Minibinder variants against a Photobacterium DUF4426 protein

The target is a DUF4426 domain-containing protein from Photobacterium.

Target sequence: MKQLLIAVIATISLALPAQAEQLKNIGELEVHYSTFPSTFLTADIAKNYRIQRSRYSALINVTVLDTSVEGKPAVAALVKGTARNLVGNEKNLTFREVREGDAIYYIAELSHANEERFRFNIDISRQSTSGNIQFEQTYFAE

Starting binder sequence: SEAYYAMLIQDLTFQQAVIAHAAKKAETREEAERLLRDAEAIYRQAMELKEEAGADTPDFHHVIREFEKQYNRAKGILEGLLS

The two are predicted to dock like this:
Amino acid sequence: MKQLLIAVIATISLALPAQAEQLKNIGELEVHYSTFPSTFLTADIAKNYRIQRSRYSALINVTVLDTSVEGKPAVAALVKGTARNLVGNEKNLTFREVREGDAIYYIAELSHANEERFRFNIDISRQSTSGNIQFEQTYFAE
Amino acid sequence: SEAYYAMLIQDLTFQQAVIAHAAKKAETREEAERLLRDAEAIYRQAMELKEEAGADTPDFHHVIREFEKQYNRAKGILEGLLS
């Protein structure tokens, strides 16, 4: 019993891998990224972001924080990338900057089929700092 | 900000949906047990983000409700496999 609880707690501590999969440090920049189906947005938020919700589209969000400044404020950056599926078809990601108060988001839309898996390759640069993030995600048309 | 936490939780909601899809294809008890541990870890992370956000708006409540629905769906499938 206690060893199972310890293993579960250790698995919870390994939620850092999920955070690590959603976070990358690039010099002084802390880059957060997330992805989810466009249908997860409410109608009001989708309208504010000018996103048409569809079971065949997903969002990729990138946020860049400057850790050299107290409070880690969001900063503008160049965000560019691609999504390549398993058969080698590559889509260019067009990131749009969205500002809400002090927050700055870079949002791209990705069209996908059911059970389509993509490898992402995203370059982030600001001033003299640049880096790359890579991850994979499978999407479903529910 | 509230929107920031909402998007992080929506990513975790999606990971619960991915777990649910994987659960339907699970071929071994060991795989189902791993998926359940992952779903539980994601649940705790989402609750930490909810607490950090401290938001009490209808839009944020909607985000939390959708997260819990996807978690319960994934959990239900996995507990059924393991029963």
């Amino acid at each position: 019993m206690k060893q199972l609880l310890i293993a579960v707690i250790a698995t919870i501590s390994l939620a850092l891998p999920a955070q690590a999969e959603q976070l990358k440090n690039i010099g002084e920049l802390e880059v957060h990224y997330s992805t989810f189906p466009s249908t997860f947005l409410t109608a009001d938020i989708a309208k504010n972001y000018r996103i048409q919700r569809s079971r065949y589209s997903a969002l990729i969000n990138v946020t860049v924080l400057d850790t050299s400044v107290e409070g880690k404020p969001a900063v503008a950056a160049l965000v560019k990338g691609t999504a390549r599926n398993l058969v080698g078809n590559e889509k260019n990601l067009t990131f749009r900057e969205v500002r809400e108060g002090d927050a700055i988001y870079y949002i791209a839309e990705l069209s996908h089929a059911n059970e389509e898996r993509f490898r992402f390759n995203i370059d982030i640069s600001r001033q003299s700092t640049s880096g790359n993030i890579q991850f994979e995600q499978t999407y479903f048309a529910e | 900000s509230e929107a920031y936490y909402a998007m992080l939780i929506q990513d975790l909601t999606f990971q619960q949906a991915v777990i649910a899809h994987a659960a339907k294809k699970a071929e071994t008890r060991e795989e189902a047990e791993r998926l359940l541990r992952d779903a539980e870890a994601i649940y705790r992370q989402a609750m930490e983000l909810k607490e950090e956000a401290g938001a009490d708006t209808p839009d944020f409540h909607h985000v939390i409700r959708e997260f819990e629905k996807q978690y319960n769906r994934a959990k239900g499938i996995l507990e059924g496999l393991l029963s």

Nothing here was measured experimentally; all structures and binding effects are computational predictions.

The first candidate changes binder phenylalanine 14 to isoleucine and is predicted to bind far worse than the starting design, which remains the incumbent. Phe14, on helix 1, lies against target Thr35, Phe36, Pro37, Phe40, Gln137 and Tyr139. The candidate cannot be placed reliably, but a short, branched side chain probably covers this largely aromatic patch less well than a flat ring.

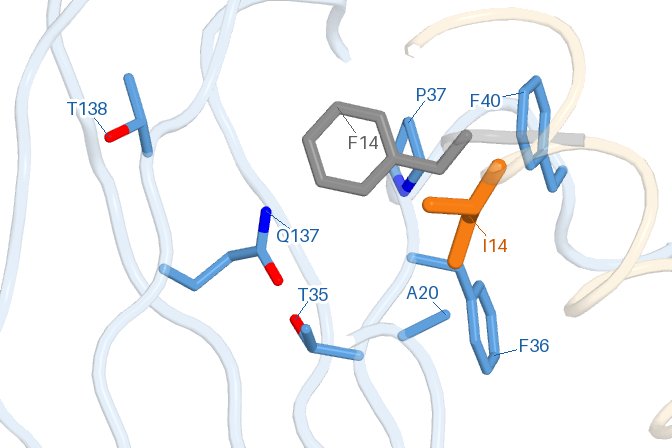
Binder phenylalanine 14 to isoleucine, with the old side chain gray, the new one orange, and target residues including Phe36, Pro37 and Phe40 blue. Dashes in these pictures mark polar contacts in a single prediction; the text counts only contacts that most of the models share.

Changing binder histidine 21 to isoleucine lowers predicted affinity. Further along helix 1, His21 rests against target Phe140 and Glu142 and hydrogen-bonds to the glutamate. An isoleucine side chain cannot form that bond, a plausible cause of the loss, although the new binding geometry is uncertain.

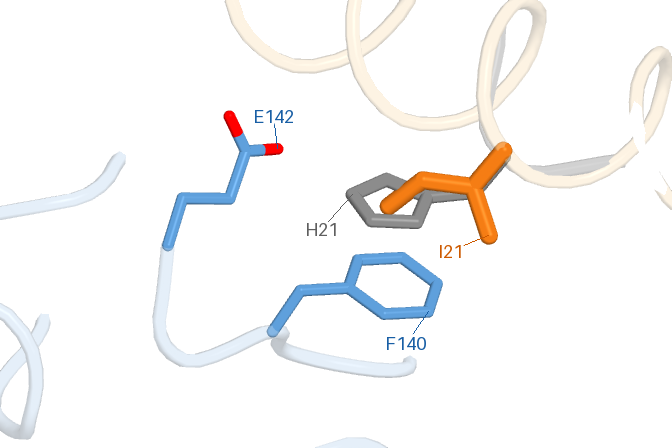
Binder histidine 21 to isoleucine, overlaid on the incumbent's pose beside target Phe140 and Glu142.

The next candidate combines binder glutamine 10 to isoleucine, lysine 25 to glutamate, arginine 37 to valine and alanine 41 to methionine. The calculation strongly disfavors it and yields no dependable complex. In the incumbent, Gln10 hydrogen-bonds to the backbone of target Phe40, and binder Lys25 forms a salt bridge with target Glu115; the two helix 2 residues make no lasting contact. Removing the amide and reversing the charge could both hurt, but their effects cannot be separated.

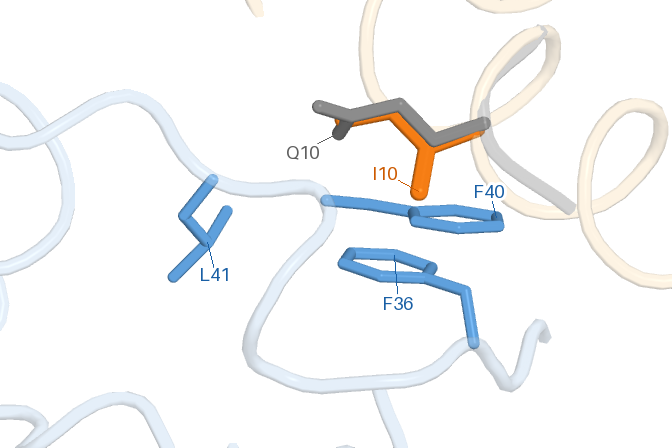
Binder glutamine 10 to isoleucine, overlaid on the incumbent's pose near target Phe36, Phe40 and Leu41.

With binder tyrosine 4 to leucine, predicted affinity is far higher, and this candidate becomes the incumbent. At the start of helix 1, Tyr4 hydrogen-bonds to target His32 and, through its backbone, to target Tyr105. Leu4 instead nestles against target His32 and Thr63. The binder shifts, bringing its Ala3 onto target Tyr105 and its Leu8 onto target Gln22, while giving up some packing at target Thr35 and Phe40. A compact nonpolar side chain seems to let the helix settle better against these strands.

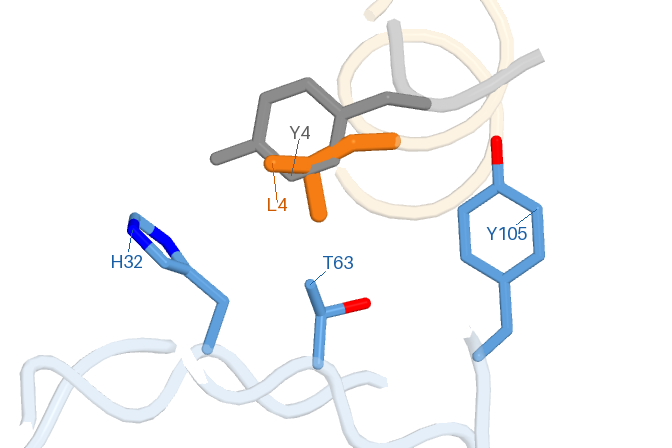
Binder tyrosine 4 to leucine, with target His32, Thr63 and Tyr105.

Binder methionine 7 to glycine is predicted to be very damaging. Met7 reaches from helix 1 to target Phe36, Asn61 and Tyr105, whereas Gly7 only grazes target Gln22 in a different binding arrangement. Glycine presumably leaves the methionine's space empty, and its flexibility may also weaken the helix.

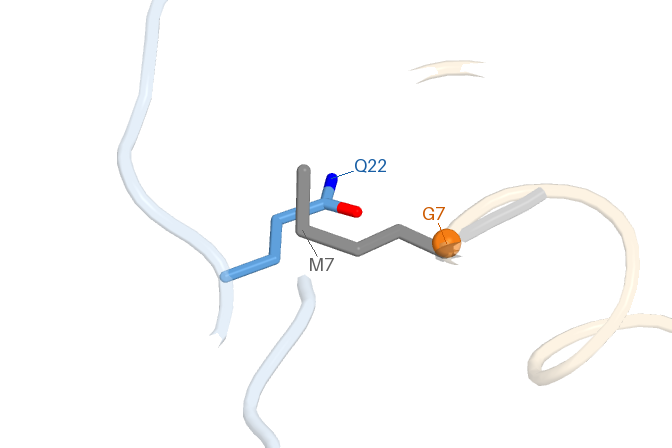
Binder methionine 7 to glycine near target Gln22, with the old binder superimposed on the new pose.

A candidate carrying binder phenylalanine 14 to histidine is predicted to bind better and takes over as the incumbent. His14 retains the packing against target Phe36, Pro37, Gln137 and Tyr139 and adds a hydrogen bond to the backbone of target Thr138. It leaves target Phe40, which binder Gln10 picks up again. Histidine may suit this site because it keeps a flat ring while offering nitrogens to the nearby backbone.

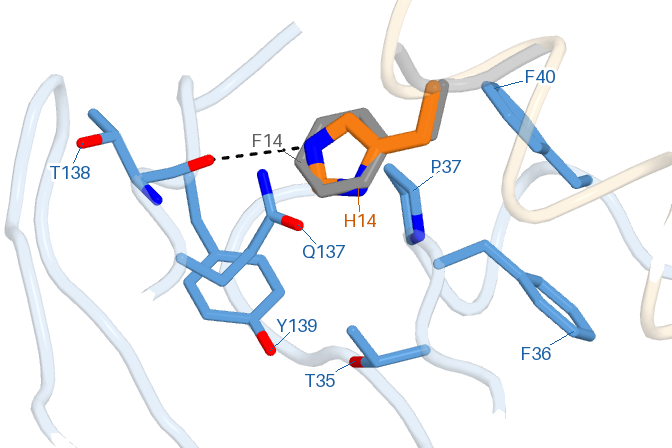
Binder phenylalanine 14 to histidine among target Phe36, Pro37, Gln137, Thr138 and Tyr139.

Binder lysine 25 to arginine is predicted to be harmless but no improvement, so lysine stays. Either residue forms a salt bridge from the far end of helix 1 to target Glu115, suggesting that the shape of the positive group matters little.

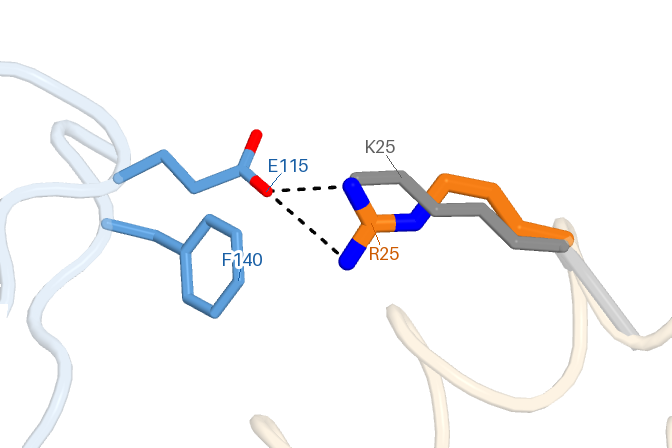
Binder lysine 25 to arginine, with target Glu115 and Phe140.

Together, binder glutamine 10 to phenylalanine, aspartate 11 to asparagine, histidine 21 to glutamate and aspartate 59 to glutamate give much lower predicted affinity. Phe10 reaches target Leu41 but forfeits the hydrogen bond to the target's Phe40 backbone. Binder Asn11 keeps the bond to target Thr35, and binder Glu59, on helix 3, only brushes target Ile45. Binder Glu21 loses the contact with target Glu142, and the pose shifts. Repulsion between those two glutamates is a reasonable suspect, though it is not tested alone.

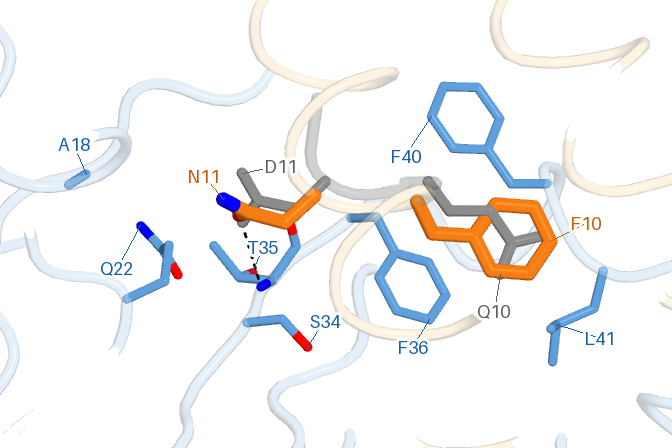
Binder aspartate 11 to asparagine and glutamine 10 to phenylalanine, with target Gln22, Ser34, Thr35, Phe36, Phe40 and Leu41.

Another candidate brings together binder methionine 7 to glutamine, aspartate 11 to isoleucine, histidine 21 to lysine and methionine 47 to glutamine. It is predicted to bind far worse, and its placement is unreliable. Position 7 turns polar where methionine meets the rings of target Phe36, Tyr49 and Tyr105, and position 11 loses a side chain able to bond to the target's Thr35 backbone. The ring at binder position 21 also goes. Any of these could contribute; binder Met47, on helix 2, has no stable contact to lose.

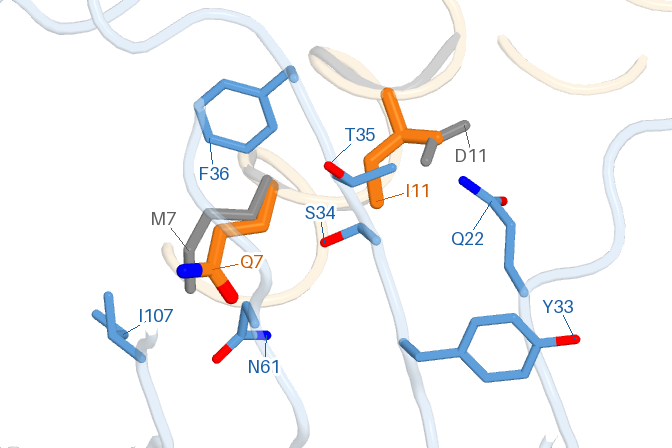
Binder methionine 7 to glutamine and aspartate 11 to isoleucine, overlaid on the incumbent's pose near target Ser34, Thr35, Phe36 and Asn61.

The replacement of binder leucine 4 to tryptophan is strongly disfavored by the calculation. Trp4 still touches target His32 but trades target Thr63 for Leu5 and makes a backbone hydrogen bond to target Tyr105. The binder moves, and despite new contacts elsewhere, its Leu8 and Leu12 come away from target Gln22. Taken with the tyrosine result, this suggests that a large aromatic group fits poorly here.

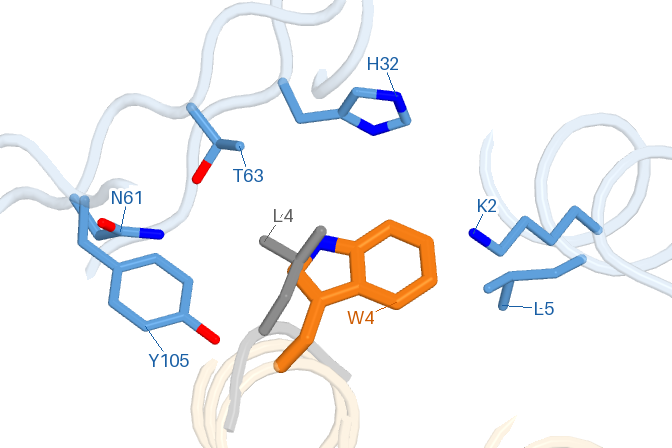
Binder leucine 4 to tryptophan, with target Leu5, His32, Thr63 and Tyr105.

Binder glutamine 10 to phenylalanine, threonine 13 to alanine, alanine 41 to glutamate and histidine 62 to tyrosine are predicted to be tolerated as a set, without displacing the incumbent. Phe10 and Ala13 maintain packing against target Phe40. The hydrogen bond from position 10 to that residue's backbone disappears, but binder Tyr62 supplies one from helix 3. Binder Glu41 lacks the alanine's contact with target Pro17, and the binder's His14 and Gln45 lose hydrogen bonds. Gains around target Phe40 may offset these losses.

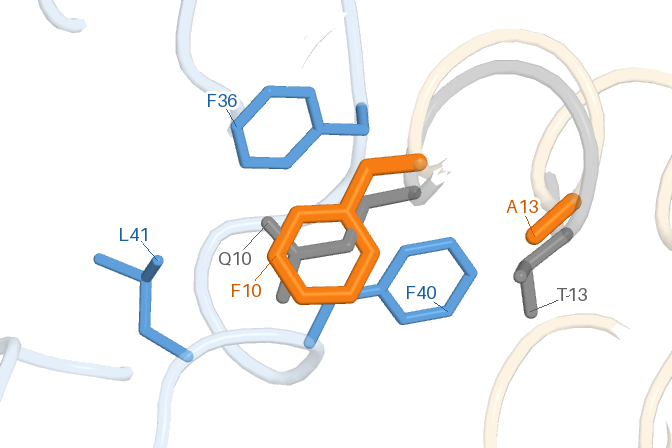
Binder glutamine 10 to phenylalanine and threonine 13 to alanine, with target Phe36, Phe40 and Leu41.

On its own, binder aspartate 11 to asparagine leaves predicted affinity about the same, and the incumbent stands. Both residues touch target Ser34 and hydrogen-bond to the target's Thr35 backbone. The amide adds a bond to target Gln22, while contacts elsewhere come and go. The negative charge appears dispensable, and this replacement alone is unlikely to explain the earlier drop in the set that included it.

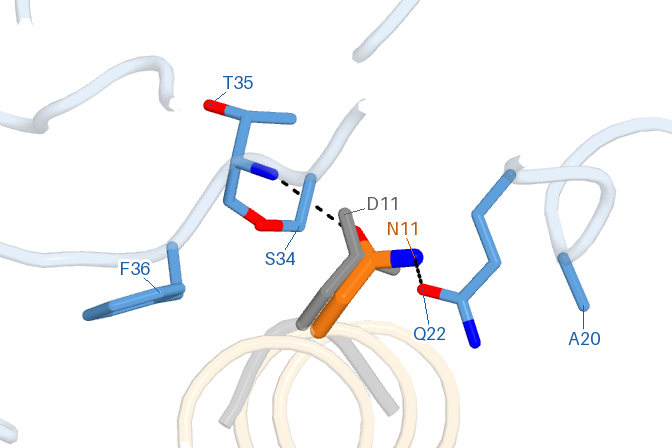
Binder aspartate 11 to asparagine beside target Gln22, Ser34 and Thr35.

With binder methionine 7 to phenylalanine, glutamine 15 to asparagine, arginine 37 to leucine and arginine 73 to asparagine, predicted binding is essentially unchanged, and none is retained. Phe7 meets the same target residues as methionine, Phe36, Tyr49, Asn61 and Tyr105, so the site apparently accepts another large hydrophobic group. The shorter binder Asn15 loses the hydrogen bond to target Gln137. Binder positions 37 and 73, on helices 2 and 3, make little or no contact in either design.

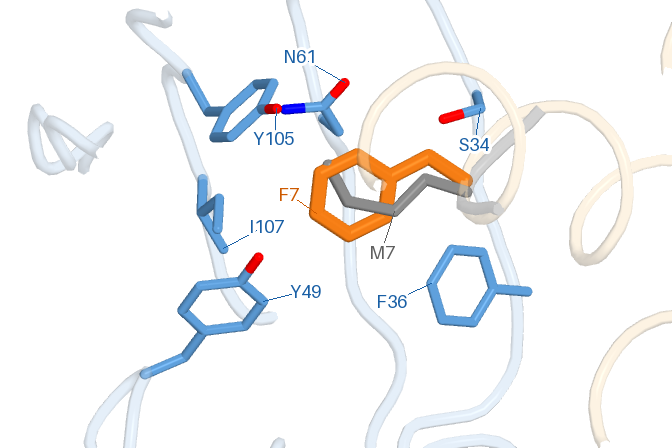
Binder methionine 7 to phenylalanine among target Phe36, Tyr49, Asn61 and Tyr105.

The combination of binder histidine 14 to serine, valine 18 to isoleucine, aspartate 38 to arginine and isoleucine 42 to methionine is predicted to be harmful. Of the histidine's partners, Ser14 keeps only target Phe36. Binder Ile18 sits against target Phe140 as valine does, and the two helix 2 positions remain peripheral. The missing ring is the likeliest cause, in keeping with the isoleucine result at position 14, but the other replacements may contribute.

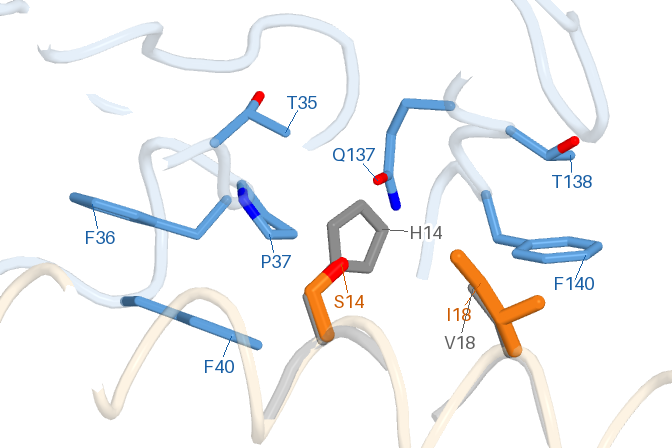
Binder histidine 14 to serine and valine 18 to isoleucine, with target Phe36, Pro37, Gln137 and Phe140.

For binder serine 1 to glycine, aspartate 11 to glutamate, arginine 37 to phenylalanine and aspartate 59 to alanine, predicted affinity is far lower. In the incumbent, the terminal Ser1 hydrogen-bonds to target Tyr105 and binder Asp11 to the target's Thr35 backbone, while the other two have no persistent partners. Glutamate may be too long for position 11, but without a trustworthy pose the cause remains open.

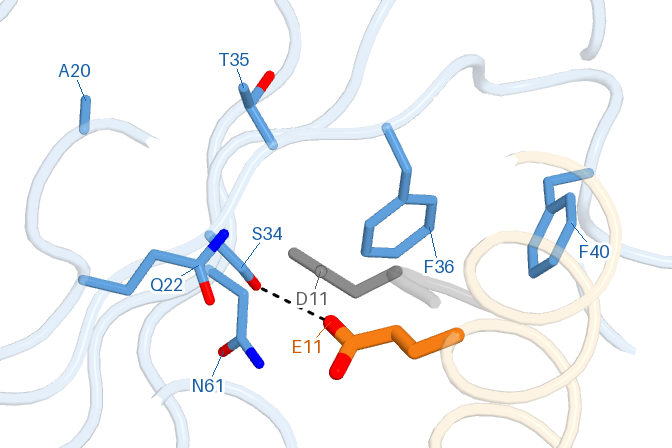
Binder aspartate 11 to glutamate near target Gln22, Ser34, Thr35 and Phe36.

Binder alanine 3 to glycine, aspartate 11 to asparagine, threonine 13 to alanine and alanine 17 to valine are together predicted to be advantageous, and all four pass into the new incumbent. Along helix 1, Gly3 largely releases target Tyr105, Asn11 adds a hydrogen bond to target Gln22, Ala13 stays against target Phe40, and Val17 comes within light reach of target Phe40, Phe140 and Glu142. On helix 3, binder Asp59 and His62 gain contacts with target Ile45 and Thr42, respectively. Binder His14 now bonds to the backbone of target Thr35 instead of Thr138. Since Asn11 alone is neutral, the gain seems to need at least one of its companions, but none can be singled out.

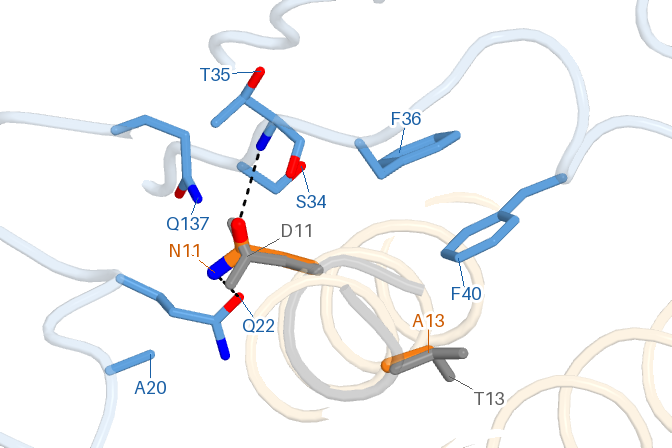
Binder aspartate 11 to asparagine and threonine 13 to alanine, with target Gln22, Ser34, Thr35 and Phe40.

A candidate with binder glycine 3 to alanine, leucine 4 to lysine, histidine 14 to aspartate and alanine 41 to glycine is predicted to bind much worse. Ala3 regains target Tyr105, but Lys4 loses the packing against target His32 and Thr63, and Asp14 retains only target Phe36 and Pro37. Binder position 41 has no firm contact either way. As the pose shifts, the binder's Leu8 and Asn11 leave target Gln22. Placing charges at two well-packed positions probably accounts for much of the loss.

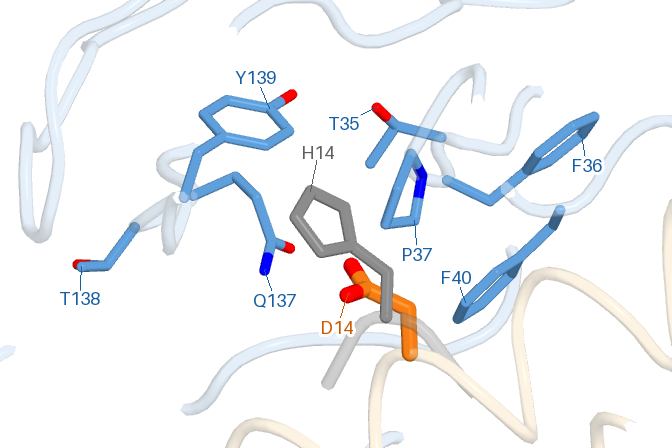
Binder histidine 14 to aspartate, with target Thr35, Phe36, Pro37, Gln137 and Tyr139.

Binder leucine 12 to methionine is predicted to be neutral and is not kept. Leu12 leans from helix 1 onto target Gln22, which Met12 only skims. New backbone hydrogen bonds from binder Met7 and Leu8, to target Ser34 and Gln22 respectively, may compensate.

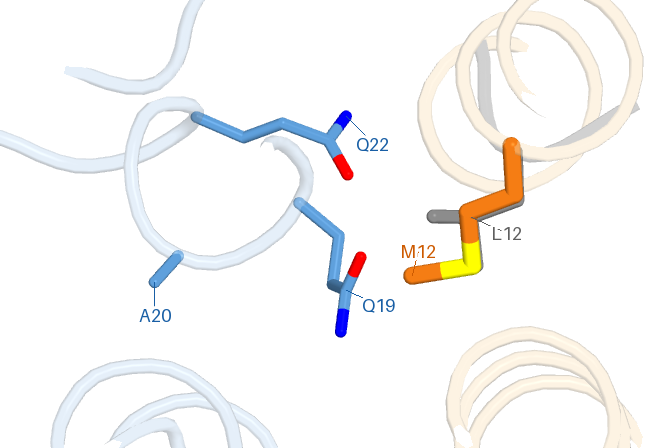
Binder leucine 12 to methionine beside target Gln19, Ala20 and Gln22.

Changing binder leucine 12 to arginine is neither favored nor disfavored by the calculation, so the incumbent stays. Arg12 exchanges packing for a hydrogen bond to target Gln22, while binder Asn11 loses its own bond to that residue. One polar partner appears simply to stand in for another.

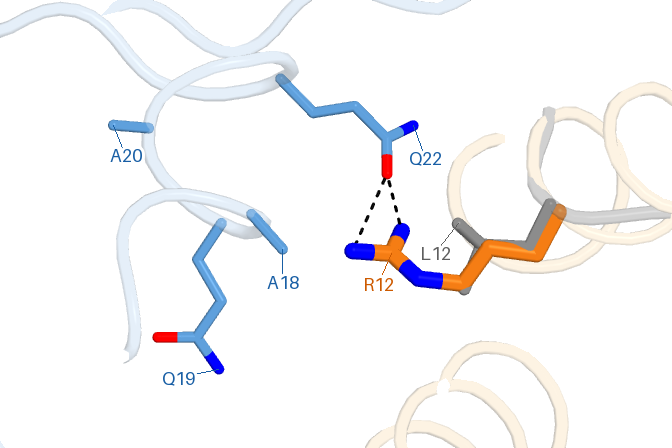
Binder leucine 12 to arginine beside target Ala18, Gln19, Ala20 and Gln22.

The best design overall carries tyrosine 4 to leucine, phenylalanine 14 to histidine, and the set of alanine 3 to glycine, aspartate 11 to asparagine, threonine 13 to alanine and alanine 17 to valine. It is predicted to bind far better than the starting design, and its interface is modelled with confidence.

Final binder sequence: SEGLYAMLIQNLAHQQVVIAHAAKKAETREEAERLLRDAEAIYRQAMELKEEAGADTPDFHHVIREFEKQYNRAKGILEGLLS

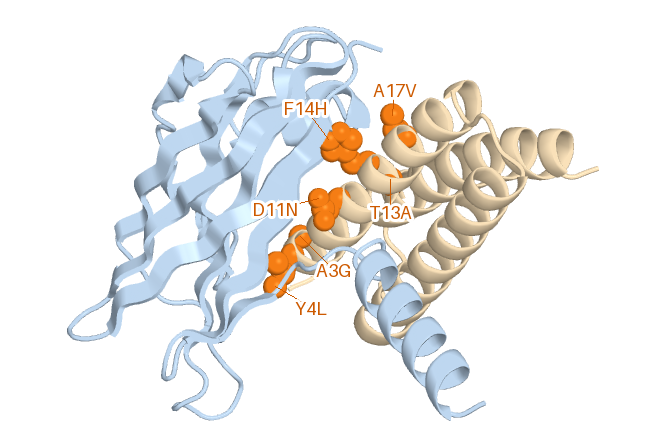
The whole final complex, with the target pale blue, the binder pale orange and the side chains that differ from the start as orange spheres.

The predictions favor an interface carried by binder helix 1, especially positions 4, 7 and 14. Position 4 does best with the compact, nonpolar leucine against target His32 and Thr63. Position 7 suits a large hydrophobic group, methionine or apparently phenylalanine, among target Phe36, Tyr49, Asn61 and Tyr105. Position 14 calls for a flat ring against target Phe36, Pro37, Gln137 and Tyr139, preferably histidine, which can also bond to the target backbone.

Around these, the calculations support a short polar residue, aspartate or asparagine, at binder position 11 beside target Thr35, and histidine at position 21 beside target Phe140 and Glu142. Lysine or arginine at position 25 pairs with target Glu115. Binder position 12 accepts varied chemistry, and positions 10 and 13 show some latitude in combination with other replacements. Helix 3 adds contacts around target Phe40, Thr42 and Ile45.

The clearest things to avoid in the binder, according to the predictions, are bulky aromatics at position 4, glycine at 7 and isoleucine at 14 or 21. Lysine at 4, glutamine at 7, isoleucine or glutamate at 11, serine or aspartate at 14, glutamate or lysine at 21 and glutamate at 25 also warrant caution, although each is disfavored only as part of a set.